Changing an antibody Fv against a DUF3630 family protein

The target is a DUF3630 family protein: MQNLTKEDIQQHAVVNEQSVEIRVALPLTPLKTQQWAEKFCGLFDFKLSETDWGADRFQAVITANKGDTDLQCMLCIEWLCEAIWLEPIGTQQSPSIILNYLIQQ

The starting Fv, numbered sequentially along its heavy and light chains, is: VH: EVQLVQSGAEVKKPGSSVKVSCKASGGSLDSSIFSWVRQAPGQGLEWMGAIFLLFGSPNYAQKFQGRVTITADESTSTAYMELSSLRSEDTAVYYCARKILGLNKEDYWGQGTLVTVSS VL: NFMLTQPHSVSESPGKTVTISCTRSSGKIISNRIQWYQQRPGSAPTTVIYEDDKRPSGVPDRFSGSIDSSSNSASLTISGLKTEDEADYYCQSYQKGLNAIIFGGGTKLTVL

Predicted complex (target, then binder):
């Protein structure tokens, strides 16, 4: 987890359907997942809230309020599917807006 | 060497339950996801559900929700699948499959357990 | 939500090449990684391709996997067909958001 870098995320983030997928290695324990989410949010100036744990899935609300940016999305991890992705929240958000935010940081 | 050994064939009456075991050896058990997949005679593969050992909570296919229970016992390295309210349509070979995250990502399969449901 | 559609059967002669298709009904084939399994009669499935195009140790290099975004499909290609390749073949992917596994319907390969 300590090897997670802004550049690594930016190079492996891609719009796919209605989400931004982040194609990096998954954290493999609940503790490492919490640490991963906090590190990711720190790198991109998100505030992490409303974490929720399902069977073998994790999700959290993340927000960025920075200058003119007002971005809200759901951070999702599913281990069976080996996927990490961001979903827009609200009608003013899109996957392209999320990706552009990540790349510009 | 990764190996999965399942319990033996069973003959069951409609309305009863069956519990199939899958004993694992080799690889890290903590990073393993165990899936249960069945195959009716002459039919394809049908996913029933999975359990990720570190999280301890199973995830079920909608078709089987309410009838299937998937558990694991880490002390014996054994996963279990129990199917209740059996019908003749549940006659199938039941497989366990293991995915070890962080290793070579191929799946490993048990030998299968034939469950025959007949009156 | 999505289905993976395979031809019901294919056949080809020894020494020839066969391709088995796996078409995704909704969403993009590239959204989730594709595995391919071989199942010989009376046996459990075994992995012949994982992560779209990678072979496990012990799988001959005449087995290959590919993705075609334009047809929204994955393919398993078997060159230099041998009679021992006669088996059922399944593609498999994941349903992101539902945390589930999706299998294709299976293809019976006959080597004549």

None of these binders has been made or tested; all structures and outcomes are predictions.

Light N99R with light A100L is likely neutral for binding relative to the starting Fv, our first baseline. Arginine trades asparagine's hydrogen bonds to target D56 and E78 for a salt bridge to D56, so gain and loss may cancel. Light position 100 only grazes target L80 and C81 with either side chain. Neither change is kept.

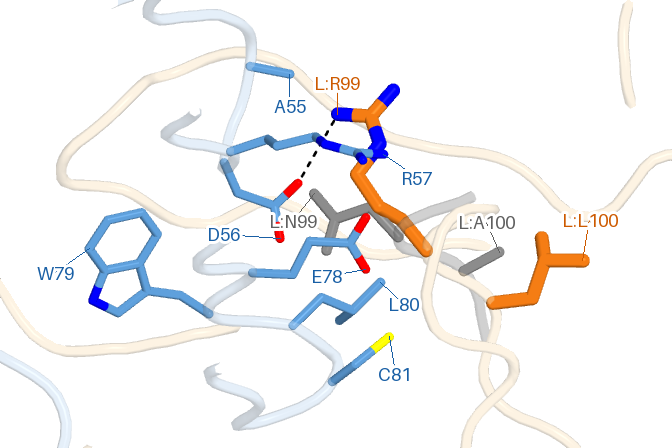
Light N99R and A100L near target D56, E78 and L80, with old side chains gray, new ones orange and target residues blue. These views use one predicted model apiece and draw its polar contacts as dashes; a bond that most other predictions lack is treated as absent in the text.

Our model suggests that heavy L54V, heavy G102Q and light K28S together enhance recognition of the target. Glutamine reaches target L28, where glycine has no stable contact. Valine still rests on target T29, while serine keeps a backbone hydrogen bond to target E17 and now packs against it. The added packing may explain the gain, though no change is isolated. This variant becomes the baseline.

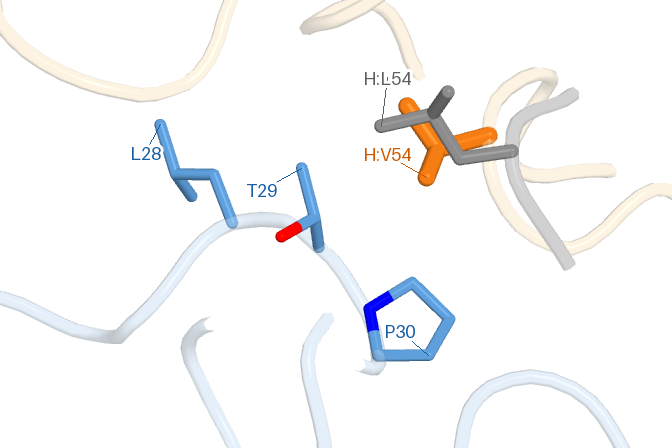
Heavy L54V beside target L28, T29 and P30.

For heavy N59R, heavy L101F and light G97A, the prediction is impaired binding. Arginine gains contact with target L80 and phenylalanine with target W79. However, alanine loses glycine's backbone hydrogen bond to target E78, and neighboring light K96 loses its salt bridge to target E21. Extra packing apparently cannot repay these polar losses, and the baseline stays.

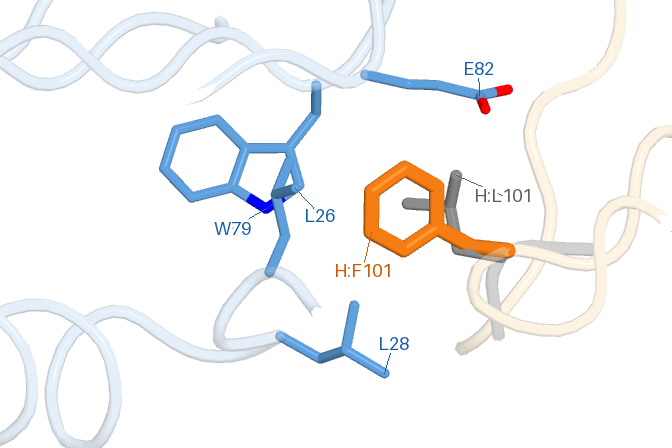
Heavy L101F among target L28, W79 and E82.

Heavy F55W with light G97S is predicted to weaken binding greatly. The larger ring keeps target P30, W53 and W79 but exchanges D56 for T29. Serine loses the backbone bond to target E78, and light K96 leaves target A83. Either a poorly fitting tryptophan or a disturbed light loop could be responsible, and both changes are dropped.

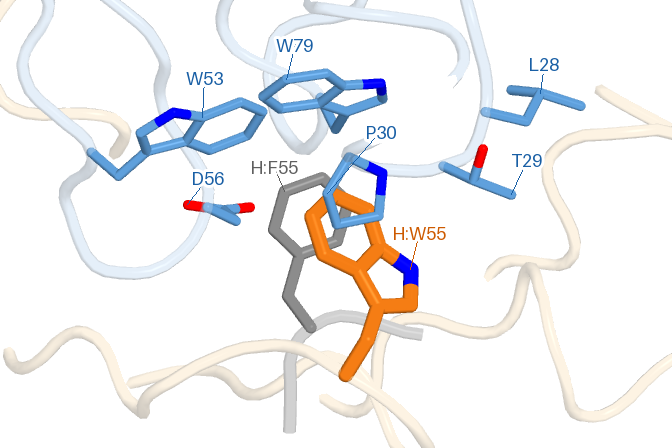
Heavy F55W near target T29, P30, W53 and W79.

Given heavy I33Y, light G97S and light N99L, the variant is expected to fall short of the baseline. Tyrosine adds hydrogen bonds to target D56 and L80, and this time serine preserves the bond to target E78. Nonpolar leucine, though, loses all of asparagine's hydrogen bonds to target D56 and E78, a plausible cost. Light K96 also loses its salt bridge.

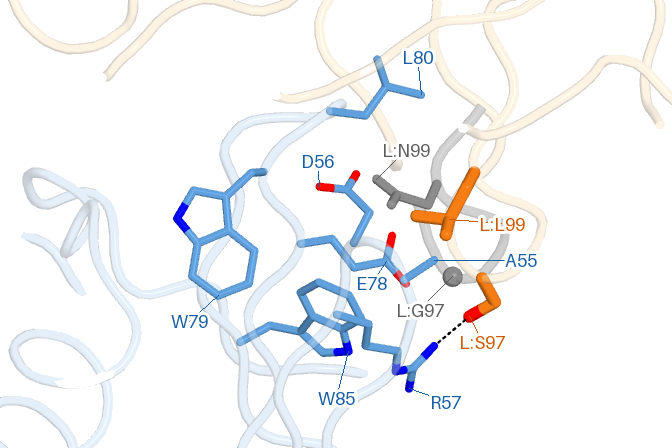
Light N99L and G97S near target D56, R57 and E78.

The combination of heavy V54E, N59V and L101K compromises predicted affinity. Glutamate still touches target T29, and valine only skims the surface. Lysine gains a salt bridge to target E82 and a hydrogen bond to the backbone of target W79, so the contacts do not explain the decline. One possibility is the cost of stripping water from charges near a hydrophobic patch.

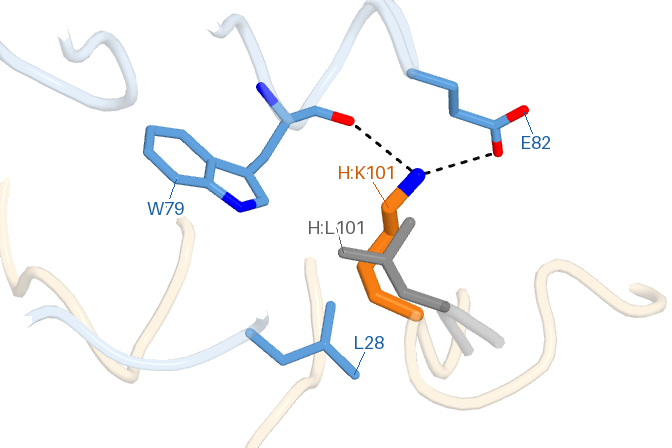
Heavy L101K among target L28, W79 and E82.

Light S31T with light K96R is likely neutral for binding. Threonine gives up hydrogen bonds to target N16 and E17. Arginine holds target S19 and W85 but loses the salt bridge to target E21, which pairs with light R33 instead, perhaps in compensation. The baseline is unchanged.

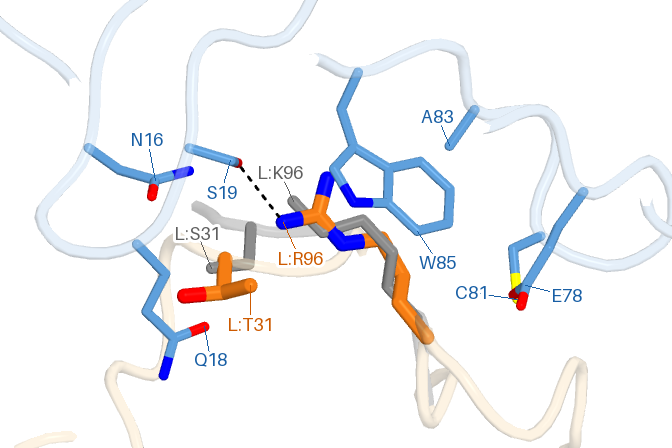
Light K96R and S31T near target N16, S19 and W85.

Our model suggests that heavy I33V, light K96R and light N99S together have little effect on recognition. The shorter valine withdraws from target W79 and L80, and arginine again lacks the bridge to target E21. Serine keeps hydrogen bonds to target D56 and E78, suggesting that a small polar residue can stand in for asparagine. These changes are not carried forward.

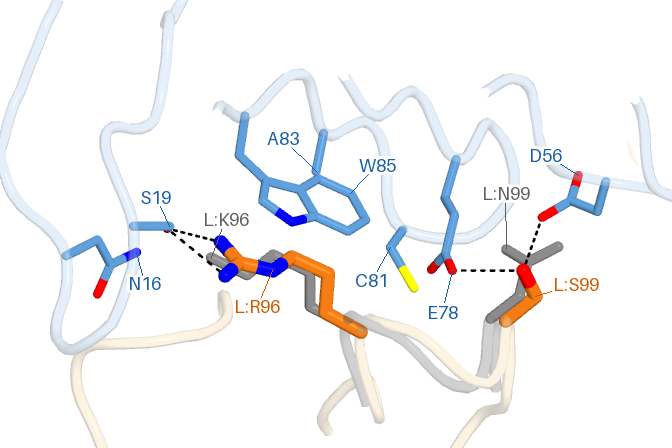
Light K96R and N99S near target S19, D56, E78 and W85.

The computed result for heavy P58M, light I30Q and light G97Y is impaired binding. Tyrosine keeps the backbone bond to target E78 and adds hydrogen bonds to target W85 and E87, while methionine makes no lasting contact. Glutamine loses a backbone bond to target R23, light S28 and S31 lose bonds to target E17, and light N99 loses one to target E78. These scattered losses seem to outweigh the local gain.

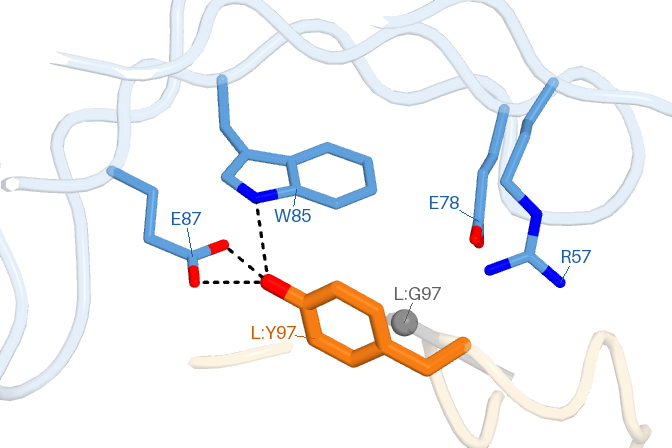
Light G97Y beside target E78, W85 and E87.

Heavy F55V with light K96S weakens modelled binding. Valine appears too short to fill the space among target P30, W53, D56 and W79. Serine still touches target W85 but loses the hydrogen bond to target S19 and, being uncharged, the salt bridge to target E21. Two patches thin out at once, so either could matter.

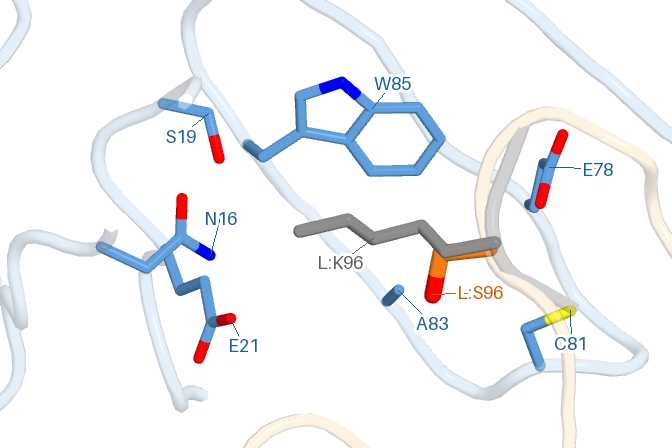
Light K96S near target S19, E21 and W85.

With heavy F52L and L101G, the variant is expected to bind less well than the baseline. The new leucine keeps target W79 but loses D56, and glycine has no side chain to pack on target L28 and E82. Light K96 also loses its salt bridge. A new contact between heavy Q102 and target L26 apparently does not make up the difference.

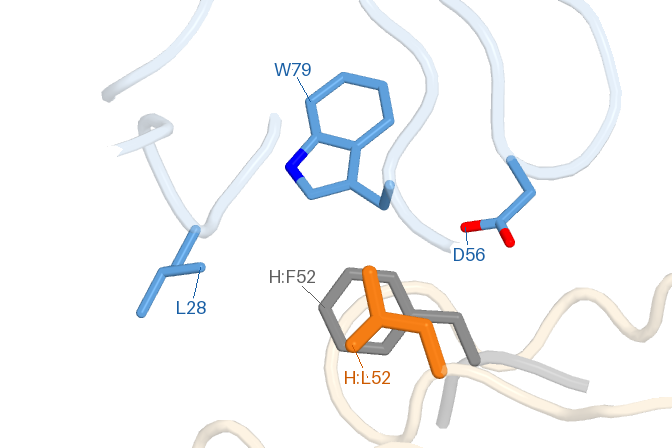
Heavy F52L near target L28, D56 and W79.

Pairing heavy F55L with light Y94F boosts predicted affinity. Leucine, one carbon longer than valine, retains target P30, W53, D56 and W79. Phenylalanine stays on target L80 and C81, a nonpolar surface that may have no use for tyrosine's hydroxyl. Nearby, heavy S57 trades packing on target A55 for hydrogen bonds to A55 and D56, so the benefit may come from how the loop settles. Both changes join the baseline.

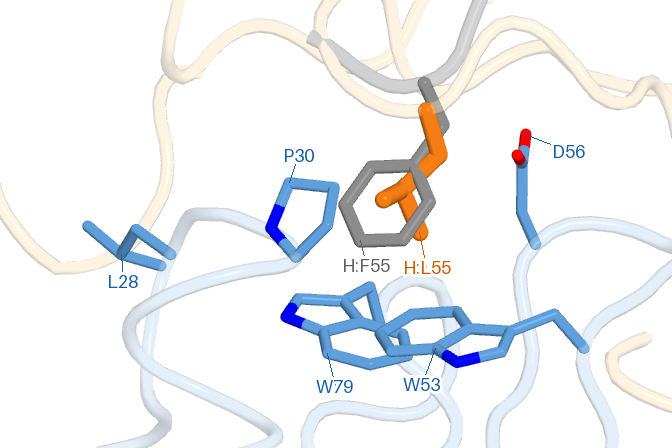
Heavy F55L among target P30, W53, D56 and W79.

Heavy K105Q with light K96R is likely beneficial for binding. Arginine's broad charged group now bridges both target E17 and E21, and the residue also hydrogen bonds to target S19 and packs on C81, A83 and W85. Heavy position 105 has no stable contact in either the baseline or the variant. Arginine is a tempting explanation, but the earlier variants carrying it are neutral, so its value may depend on context. This variant is the new baseline.

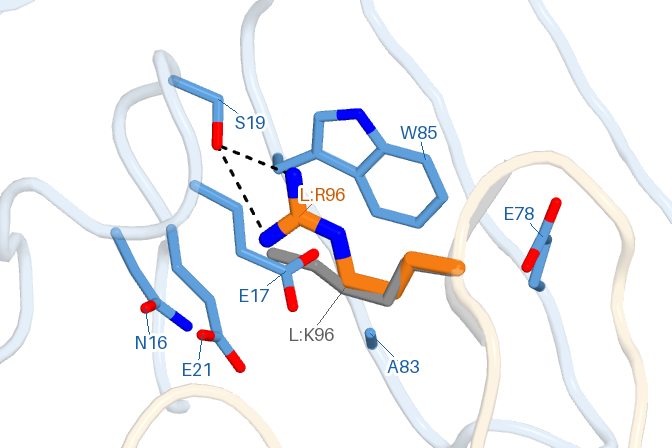
Light K96R among target E17, S19, E21 and W85.

Our model suggests that heavy P58R with heavy Q102R severely hinders recognition. Heavy R102 gives up packing on target L28 and sits near target K32, where like charges probably repel. Heavy R58 finds no partner, and removing proline may loosen its loop: heavy F52 loses its hold on target D56. Heavy I33 also leaves target W79.

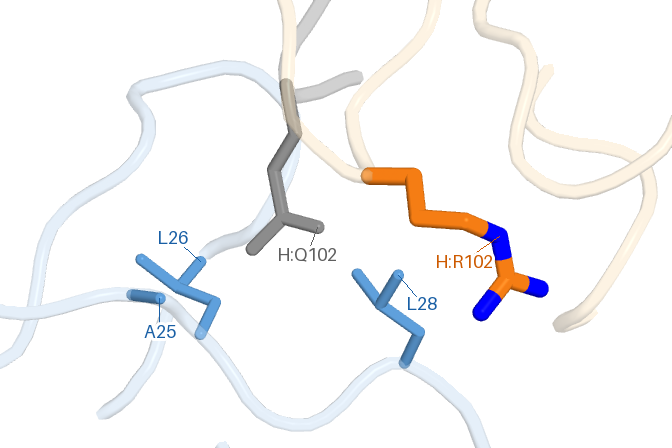
Heavy Q102R near target A25, L26 and L28.

For heavy L101I, light F94V and light N99K, the prediction is sharply impaired binding. Isoleucine keeps the same partners, which points toward the light chain. There, valine no longer reaches target L80, and lysine forfeits asparagine's hydrogen bonds with target A55, D56, E78, L80 and C81. Heavy F52 and S57 lose bonds to the same region.

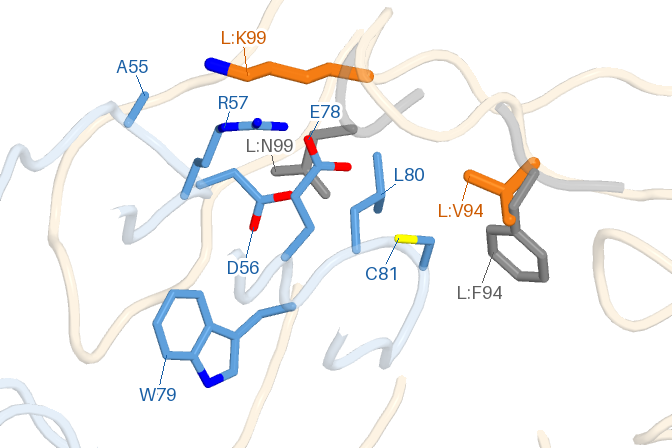
Light N99K and F94V near target D56, E78, L80 and C81.

Heavy G56Y with heavy S57F is predicted to weaken binding greatly. Tyrosine gains no lasting contact. Phenylalanine lies against target W53, G54 and A55, but serine's hydrogen bonds to target A55 and D56 vanish, as does the bridge from light R96 to target E17. Two bulky rings may prevent the close backbone approach this loop otherwise makes.

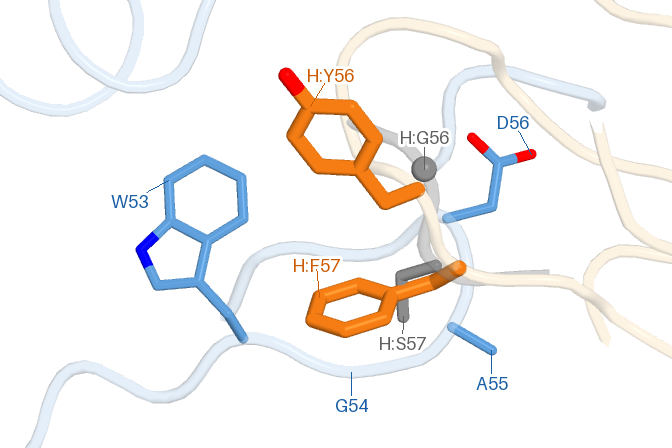
Heavy S57F and G56Y beside target W53, G54, A55 and D56.

The best design carries heavy L54V, F55L, G102Q and K105Q with light K28S, Y94F and K96R, and is predicted to bind far better than the start: VH: EVQLVQSGAEVKKPGSSVKVSCKASGGSLDSSIFSWVRQAPGQGLEWMGAIFLVLGSPNYAQKFQGRVTITADESTSTAYMELSSLRSEDTAVYYCARKILQLNQEDYWGQGTLVTVSS VL: NFMLTQPHSVSESPGKTVTISCTRSSGSIISNRIQWYQQRPGSAPTTVIYEDDKRPSGVPDRFSGSIDSSSNSASLTISGLKTEDEADYYCQSFQRGLNAIIFGGGTKLTVL

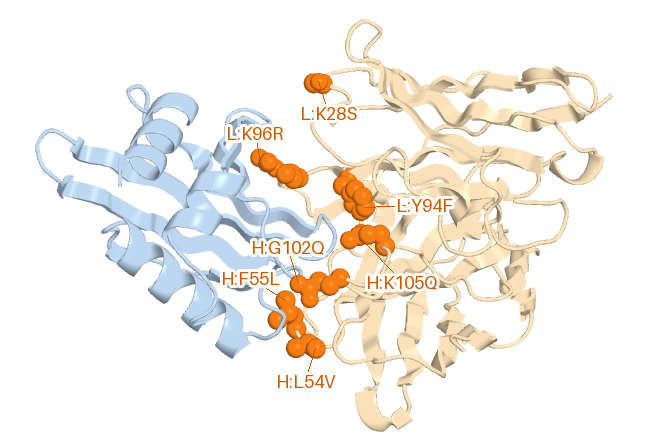
The final complex, with the target pale blue, the binder pale orange and side chains that differ from the start as orange spheres.

Against this target, the predictions favor hydrophobic packing supported by well-placed polar bonds, though every variant combines changes and single-position preferences remain inferences. Heavy I33, F52, L55 and L101 and light F94 cover the surface around target W79 and L80, and appear to need medium or large nonpolar side chains. At heavy 55, leucine or phenylalanine fares better than valine or tryptophan.

The target's acidic residues appear to suit long positive side chains, with light R96 at E17 and E21 and heavy K99 at E82. Around target D56 and E78, the predictions favor compact residues that preserve hydrogen bonds: serine at heavy 57, glycine at light 97, and asparagine or perhaps serine at light 99. Neutral glutamine suits heavy 102. They disfavor a positive charge there near target K32, aromatic bulk at heavy 56 and 57, replacing heavy P58, and extra packing gained at the expense of established hydrogen bonds.